# Designing a minibinder for an AsnC family regulator

The target is an AsnC family transcriptional regulator from Actinomycetes.

Target sequence: MPVDALDAKILRLLLDQPRTSVREYARVLGVARGTVQARIDRLERDGVITAYGPRLSAAALGHPLLAFVHIEVTQGHLEEVADALAEVPQIIEAFSTTGGGDLLTRVVARDAAHLEDVIQRLISLPGVVRTRTEMALRERVAHRMLPLVETVGGTDTSAGTSSGASAGSGAGKAR

Starting binder: RKLTKKARKELRRFLNAQVAAKKFVDEEIEKYGVVDDDELDRKVKKLIKKLQGGKLILGPELTPEDLEEEEN

The structures here are computed, so read every effect on binding as a prediction rather than a measurement.

## 1. L3F+R8Y+L62K

In the binder, loop residue L3 touches target Q120, R8 in helix 1 forms a salt bridge with target E116, and strand residue L62 pairs its backbone with target T131. What does L3F+R8Y+L62K do?

It is predicted to weaken binding greatly, so the starting binder remains the working design. The variant cannot be placed reliably on the target, leaving no new contacts to interpret.

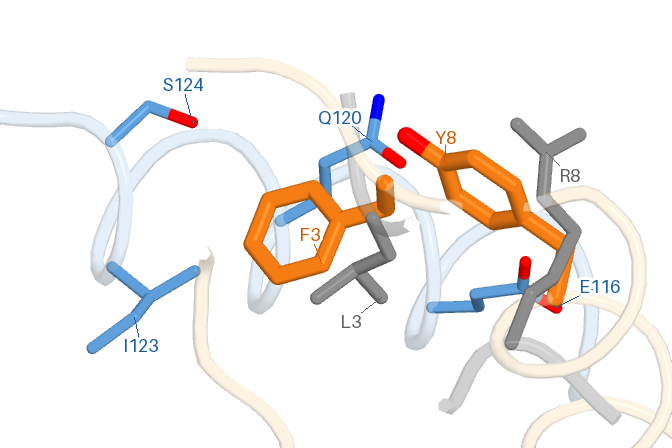
L3F and R8Y, overlaid on the earlier design's pose, with old side chains gray, new ones orange and target E116, Q120, I123 and S124 blue. These views use one predicted model apiece and draw its polar contacts as dashes; some don't hold up in repeat predictions, and the text doesn't count them.

## 2. V25I

Binder V25, in helix 1, rests against target L137 and R138. Does the extra carbon of V25I matter?

The swap is predicted to strengthen binding and joins the working design. I25 keeps both partners, and binder Q18 and A21 now reach target L137, although binder V44 loses it. The larger side chain probably fits this nonpolar patch more snugly.

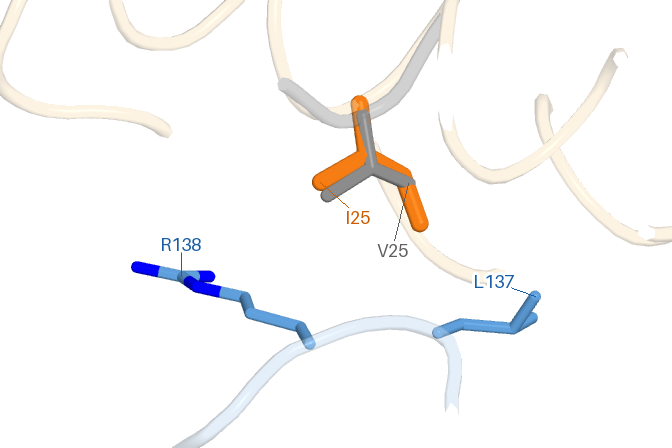
V25I beside target L137 and R138.

## 3. P60F

On the binder's strand, P60 makes a backbone hydrogen bond with target T133. How does P60F fare?

Phenylalanine is predicted to strengthen binding and is carried forward. The backbone bond persists, binder F14 and L15 pick up target T133 and I119 respectively, and binder E61 gains a salt bridge to target R132. F60 itself adds no contact, so removing proline's constraint may help its neighbors settle.

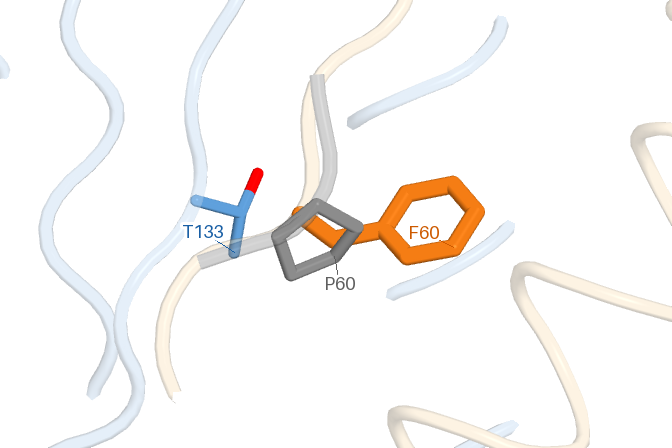
P60F beside target T133.

## 4. F14N+I48V+L62M

Binder F14 in helix 1 touches target T133, I48 in helix 2 grazes target L137, and L62 lies against target I123 while bonding to T131. What follows from F14N+I48V+L62M?

The combination is predicted to weaken binding sharply. Neither N14 nor V48 holds a lasting contact, and M62 keeps the backbone bond but shifts to target I119. Lost nonpolar packing is a plausible cause, though no swap is isolated.

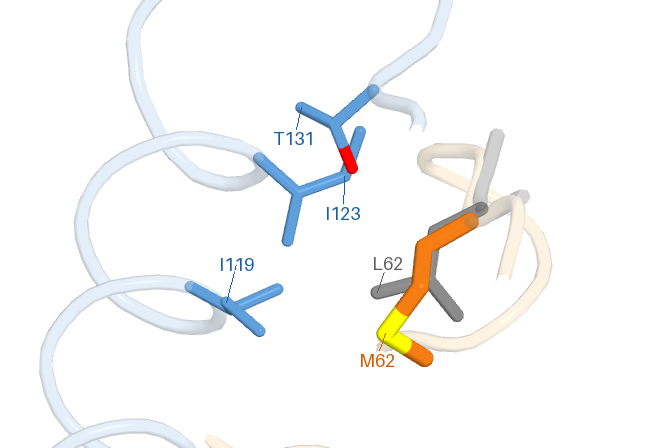
L62M with target I119, I123 and T131.

## 5. V19M+I29D+L62Y

In the binder's first helix, V19 meets target L65 and M135, and I29 meets target R138. Binder L62 adjoins target I123 and T131. What happens with V19M+I29D+L62Y?

Binding is predicted to weaken greatly. D29 forms a salt bridge with target R138, but M19 loses target M135, and Y62 spreads across target I123, R130 and T131. The bulkier residues may disturb the fit more than a new charge pair can repay.

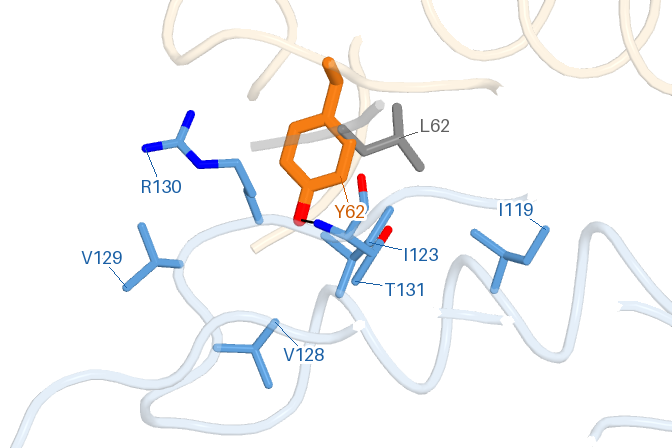
L62Y among target I119, I123 and V128 through T131.

## 6. K2Q+L15A+K22R

Binder K2, in the opening loop, brushes target Q120. In helix 1, L15 nestles among target A112, L115, E116 and I119, while K22 lies on target M135 and L137. How does K2Q+L15A+K22R compare?

This design is predicted to weaken binding. Q2 settles against target Q120 and R22 hydrogen-bonds to the backbone of target P64, but A15 reaches only target A112. The space left by leucine may outweigh those additions.

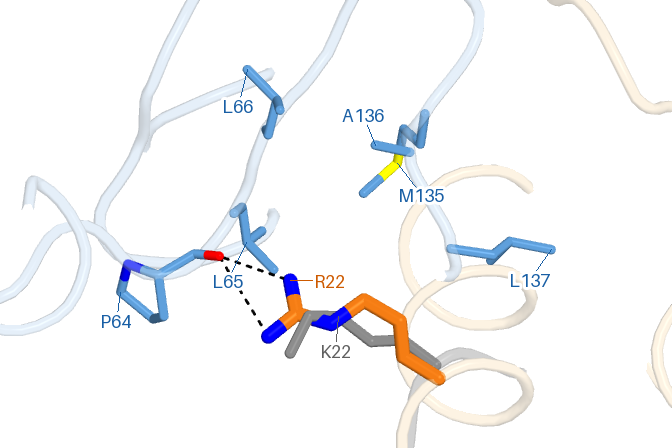
K22R with target P64, L65, M135, A136 and L137.

## 7. R1D+R12F+V35L

Binder R1 bonds through its backbone to target S124, R12 in helix 1 pairs with the charge of target E116, and loop residue V35 skims target R138. What is the effect of R1D+R12F+V35L?

Together they are predicted to weaken binding. The D1 backbone bonds to target Q120 instead, while F12 and L35 have no stable partners. Removing positive charge near target E116 could contribute.

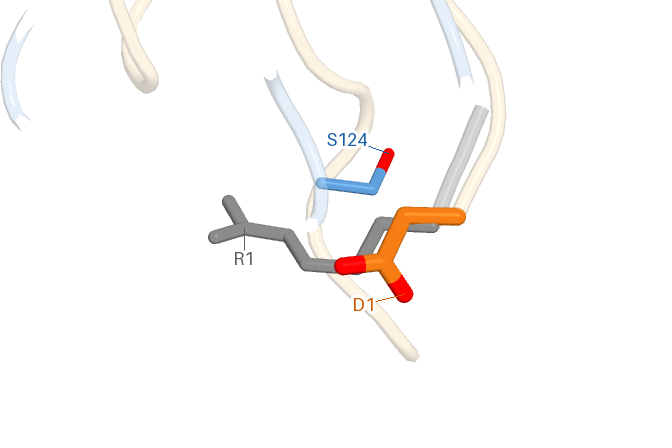
R1D beside target S124.

## 8. I29L

Binder I29 leans on target R138. Does moving its side-chain branch with I29L make a difference?

Predicted binding is essentially unchanged, and the working design keeps I29. Leucine touches the same arginine, suggesting that either shape can lie along its carbon chain.

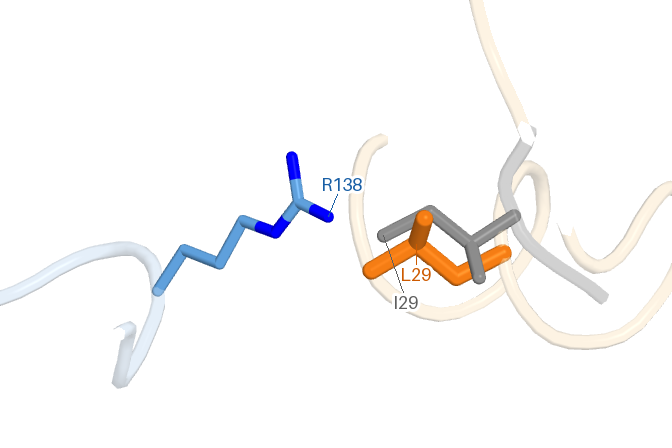
I29L beside target R138.

## 9. Q18M+D26E+D37E

In binder helix 1, Q18 touches target M135 and D26 has no regular partner. In helix 2, D37 forms salt bridges with target R138 and R140. What does Q18M+D26E+D37E bring?

The set is predicted to strengthen binding, and all three swaps enter the working design. M18 spans target M135 and L137, E26 stays off the target, and E37 keeps the salt bridges. Binder K22 also reaches target L65. Methionine plausibly suits this oily surface better than glutamine, but it is not tested alone.

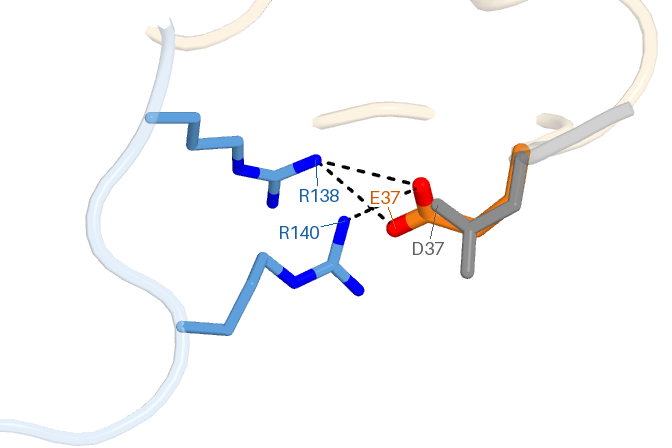
D37E with target R138 and R140.

## 10. R1A+K22N+F60S

Binder R1 and F60 make backbone bonds to target S124 and T133 respectively, while K22 stretches over target L65, M135 and L137. Where does R1A+K22N+F60S lead?

These swaps are predicted to weaken binding. Both backbone bonds survive, and N22 bonds to the backbone of target A136 but gives up L65 and M135. Binder L15, M18 and V19 also lose contacts, so poorer nonpolar coverage may be responsible.

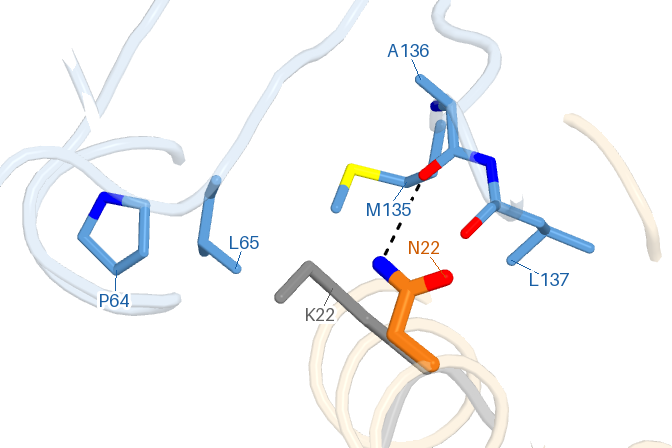
K22N with target P64, L65, M135, A136 and L137.

## 11. R8Y+L58E+L62W

Binder R8 pairs with target E116, loop residue L58 grazes target T133 and E134, and L62 meets target I123 and T131. How does R8Y+L58E+L62W perform?

It is predicted to weaken binding severely. Y8 trades the salt bridge for a hydrogen bond, and E58 stays peripheral. W62 covers target I123, V129 and R130, while binder P64 and L67 lose their hold there. The large ring may be displacing its neighbors.

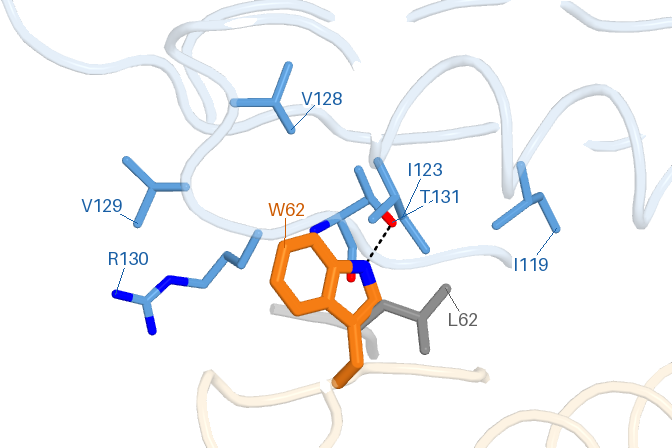
L62W among target I119, I123 and V128 through T131.

## 12. L15Y

Binder L15 sits against the target helix at A112, L115, E116 and I119. What does L15Y do on its own?

Tyrosine is predicted to weaken binding. It keeps target A112 but otherwise turns to L65, D111 and M135, and binder V19 loses target L65 and M135. The site seems to prefer leucine's size and shape, which also fits the result with alanine in design 6.

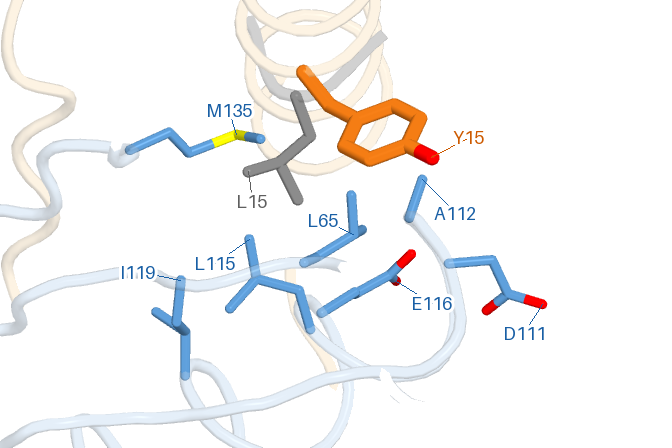
L15Y with target L65, D111, A112, L115, E116, I119 and M135.

## 13. P64N

Binder P64, in the loop after the strand, touches target V129. What changes with P64N?

Binding is predicted to stay about level, so proline remains. N64 keeps the contact and adds a backbone hydrogen bond to target V129. That bond may do little more than replace one with water.

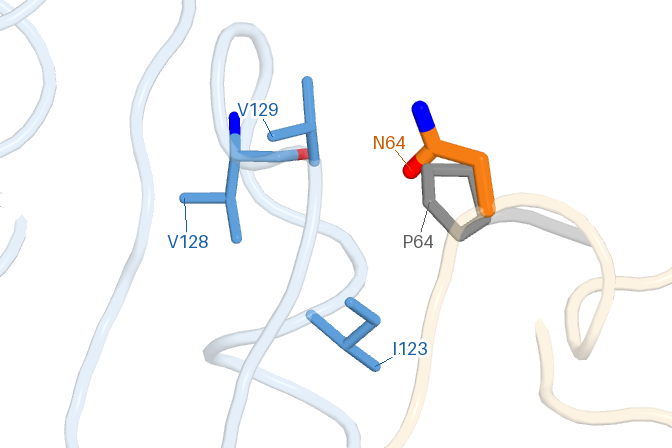
Binder swap P64N with target I123, V128 and V129.

## 14. E37D

Binder E37 pairs with target R138 and R140. What happens when E37D restores the shorter acid?

No appreciable change in binding is predicted, and E37 stays. Aspartate makes the same salt bridges, although binder K22 loses target L65. The gain in design 9 therefore probably comes from Q18M, D26E or both, with the contacts pointing toward M18.

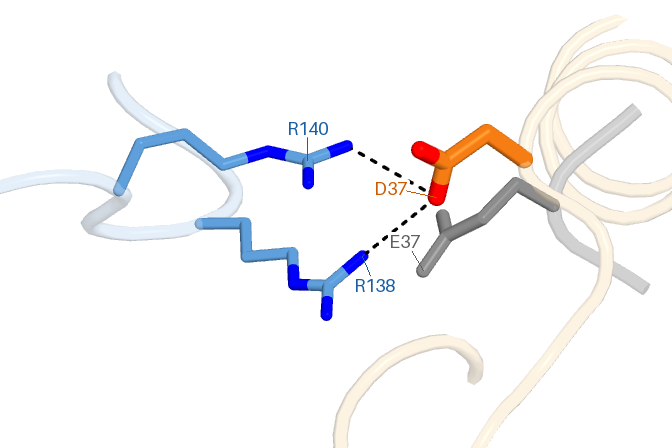
E37D with target R138 and R140.

## 15. R8A+K22F+L40P

Binder R8 pairs with target E116, K22 covers target L65, M135 and L137, and L40 in helix 2 just reaches target R138. What comes of R8A+K22F+L40P?

The trio is predicted to weaken binding greatly. F22 keeps lysine's partners, but A8 scarcely reaches target E116, P40 has no lasting contact, and binder E37 loses its salt bridges. Proline may distort helix 2, compounding the loss of R8's charge.

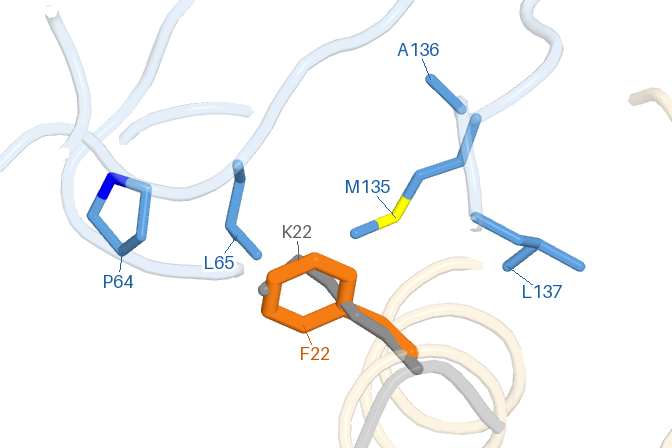
K22F with target P64, L65, M135, A136 and L137.

## 16. L11P+E61Y+L62M

Binder L11 in helix 1 rests on target E116 and I119. On the strand, E61 forms a salt bridge with target R132, and L62 meets target I123 and T131. How does L11P+E61Y+L62M turn out?

Binding is predicted to weaken steeply. P11 only brushes target E116, Y61 lies against target R130 and R132 without a charge pair, and M62 adds target I119. A proline-strained helix and the missing salt bridge are both plausible causes.

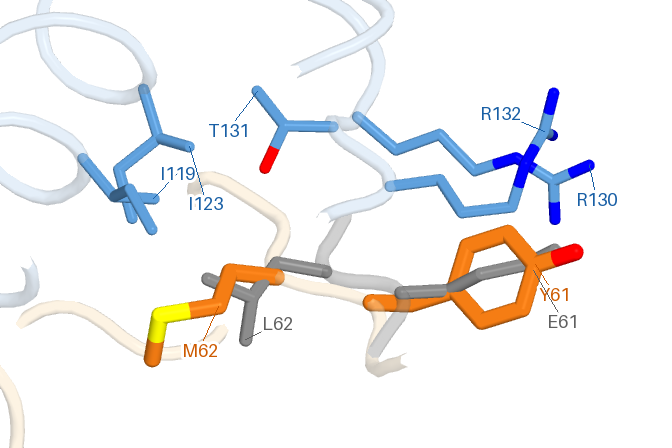
L62M and E61Y with target I119, I123, R130, T131 and R132.

## 17. L67A

Binder L67, in the closing loop, touches target I123. What does trimming it with L67A do?

The swap is predicted to weaken binding. A67 no longer holds the target, and binder L3 picks up target I123 but loses its backbone bond to Q120. Leucine's reach probably helps anchor this loop.

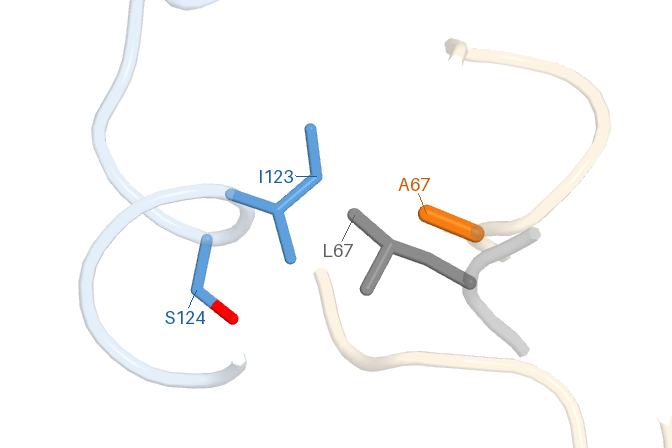
L67A with target I123 and S124.

## The final design

The best overall is design 9, which carries Q18M+V25I+D26E+D37E+P60F. Relative to the starting binder, it is predicted to strengthen binding greatly, and its interface is modeled with confidence.

Final binder: RKLTKKARKELRRFLNAMVAAKKFIEEEIEKYGVVDEDELDRKVKKLIKKLQGGKLILGFELTPEDLEEEEN

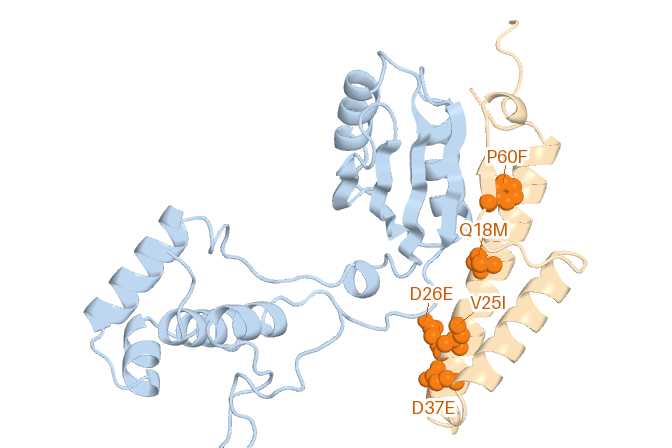
The final complex, with the target pale blue, the binder pale orange and side chains that differ from the start as orange spheres.

## What this target wants from a binder

The predictions favor medium-sized nonpolar side chains along binder helix 1: L11 and L15 near target I119, and M18, V19 and I25 across target L65, M135 and L137, helped by the long carbon chain of K22. They also favor a binder strand paired with target T131 and T133, with binder L62 and L67 covering target I123. Single swaps support L15, I25, F60 and L67, while position 29 accepts isoleucine or leucine.

Around this core, the favored designs match charges: binder R8 with target E116, binder E61 with target R132, and either acid at binder position 37 with target R138 and R140.

The predictions discourage tyrosine at binder position 15 and alanine at 67. They also argue against replacing binder L62, R8 or K22, or putting proline into a helix, though that evidence comes only from combined swaps. An added hydrogen bond or salt bridge does not ensure stronger predicted binding, especially when nonpolar packing is lost along with it.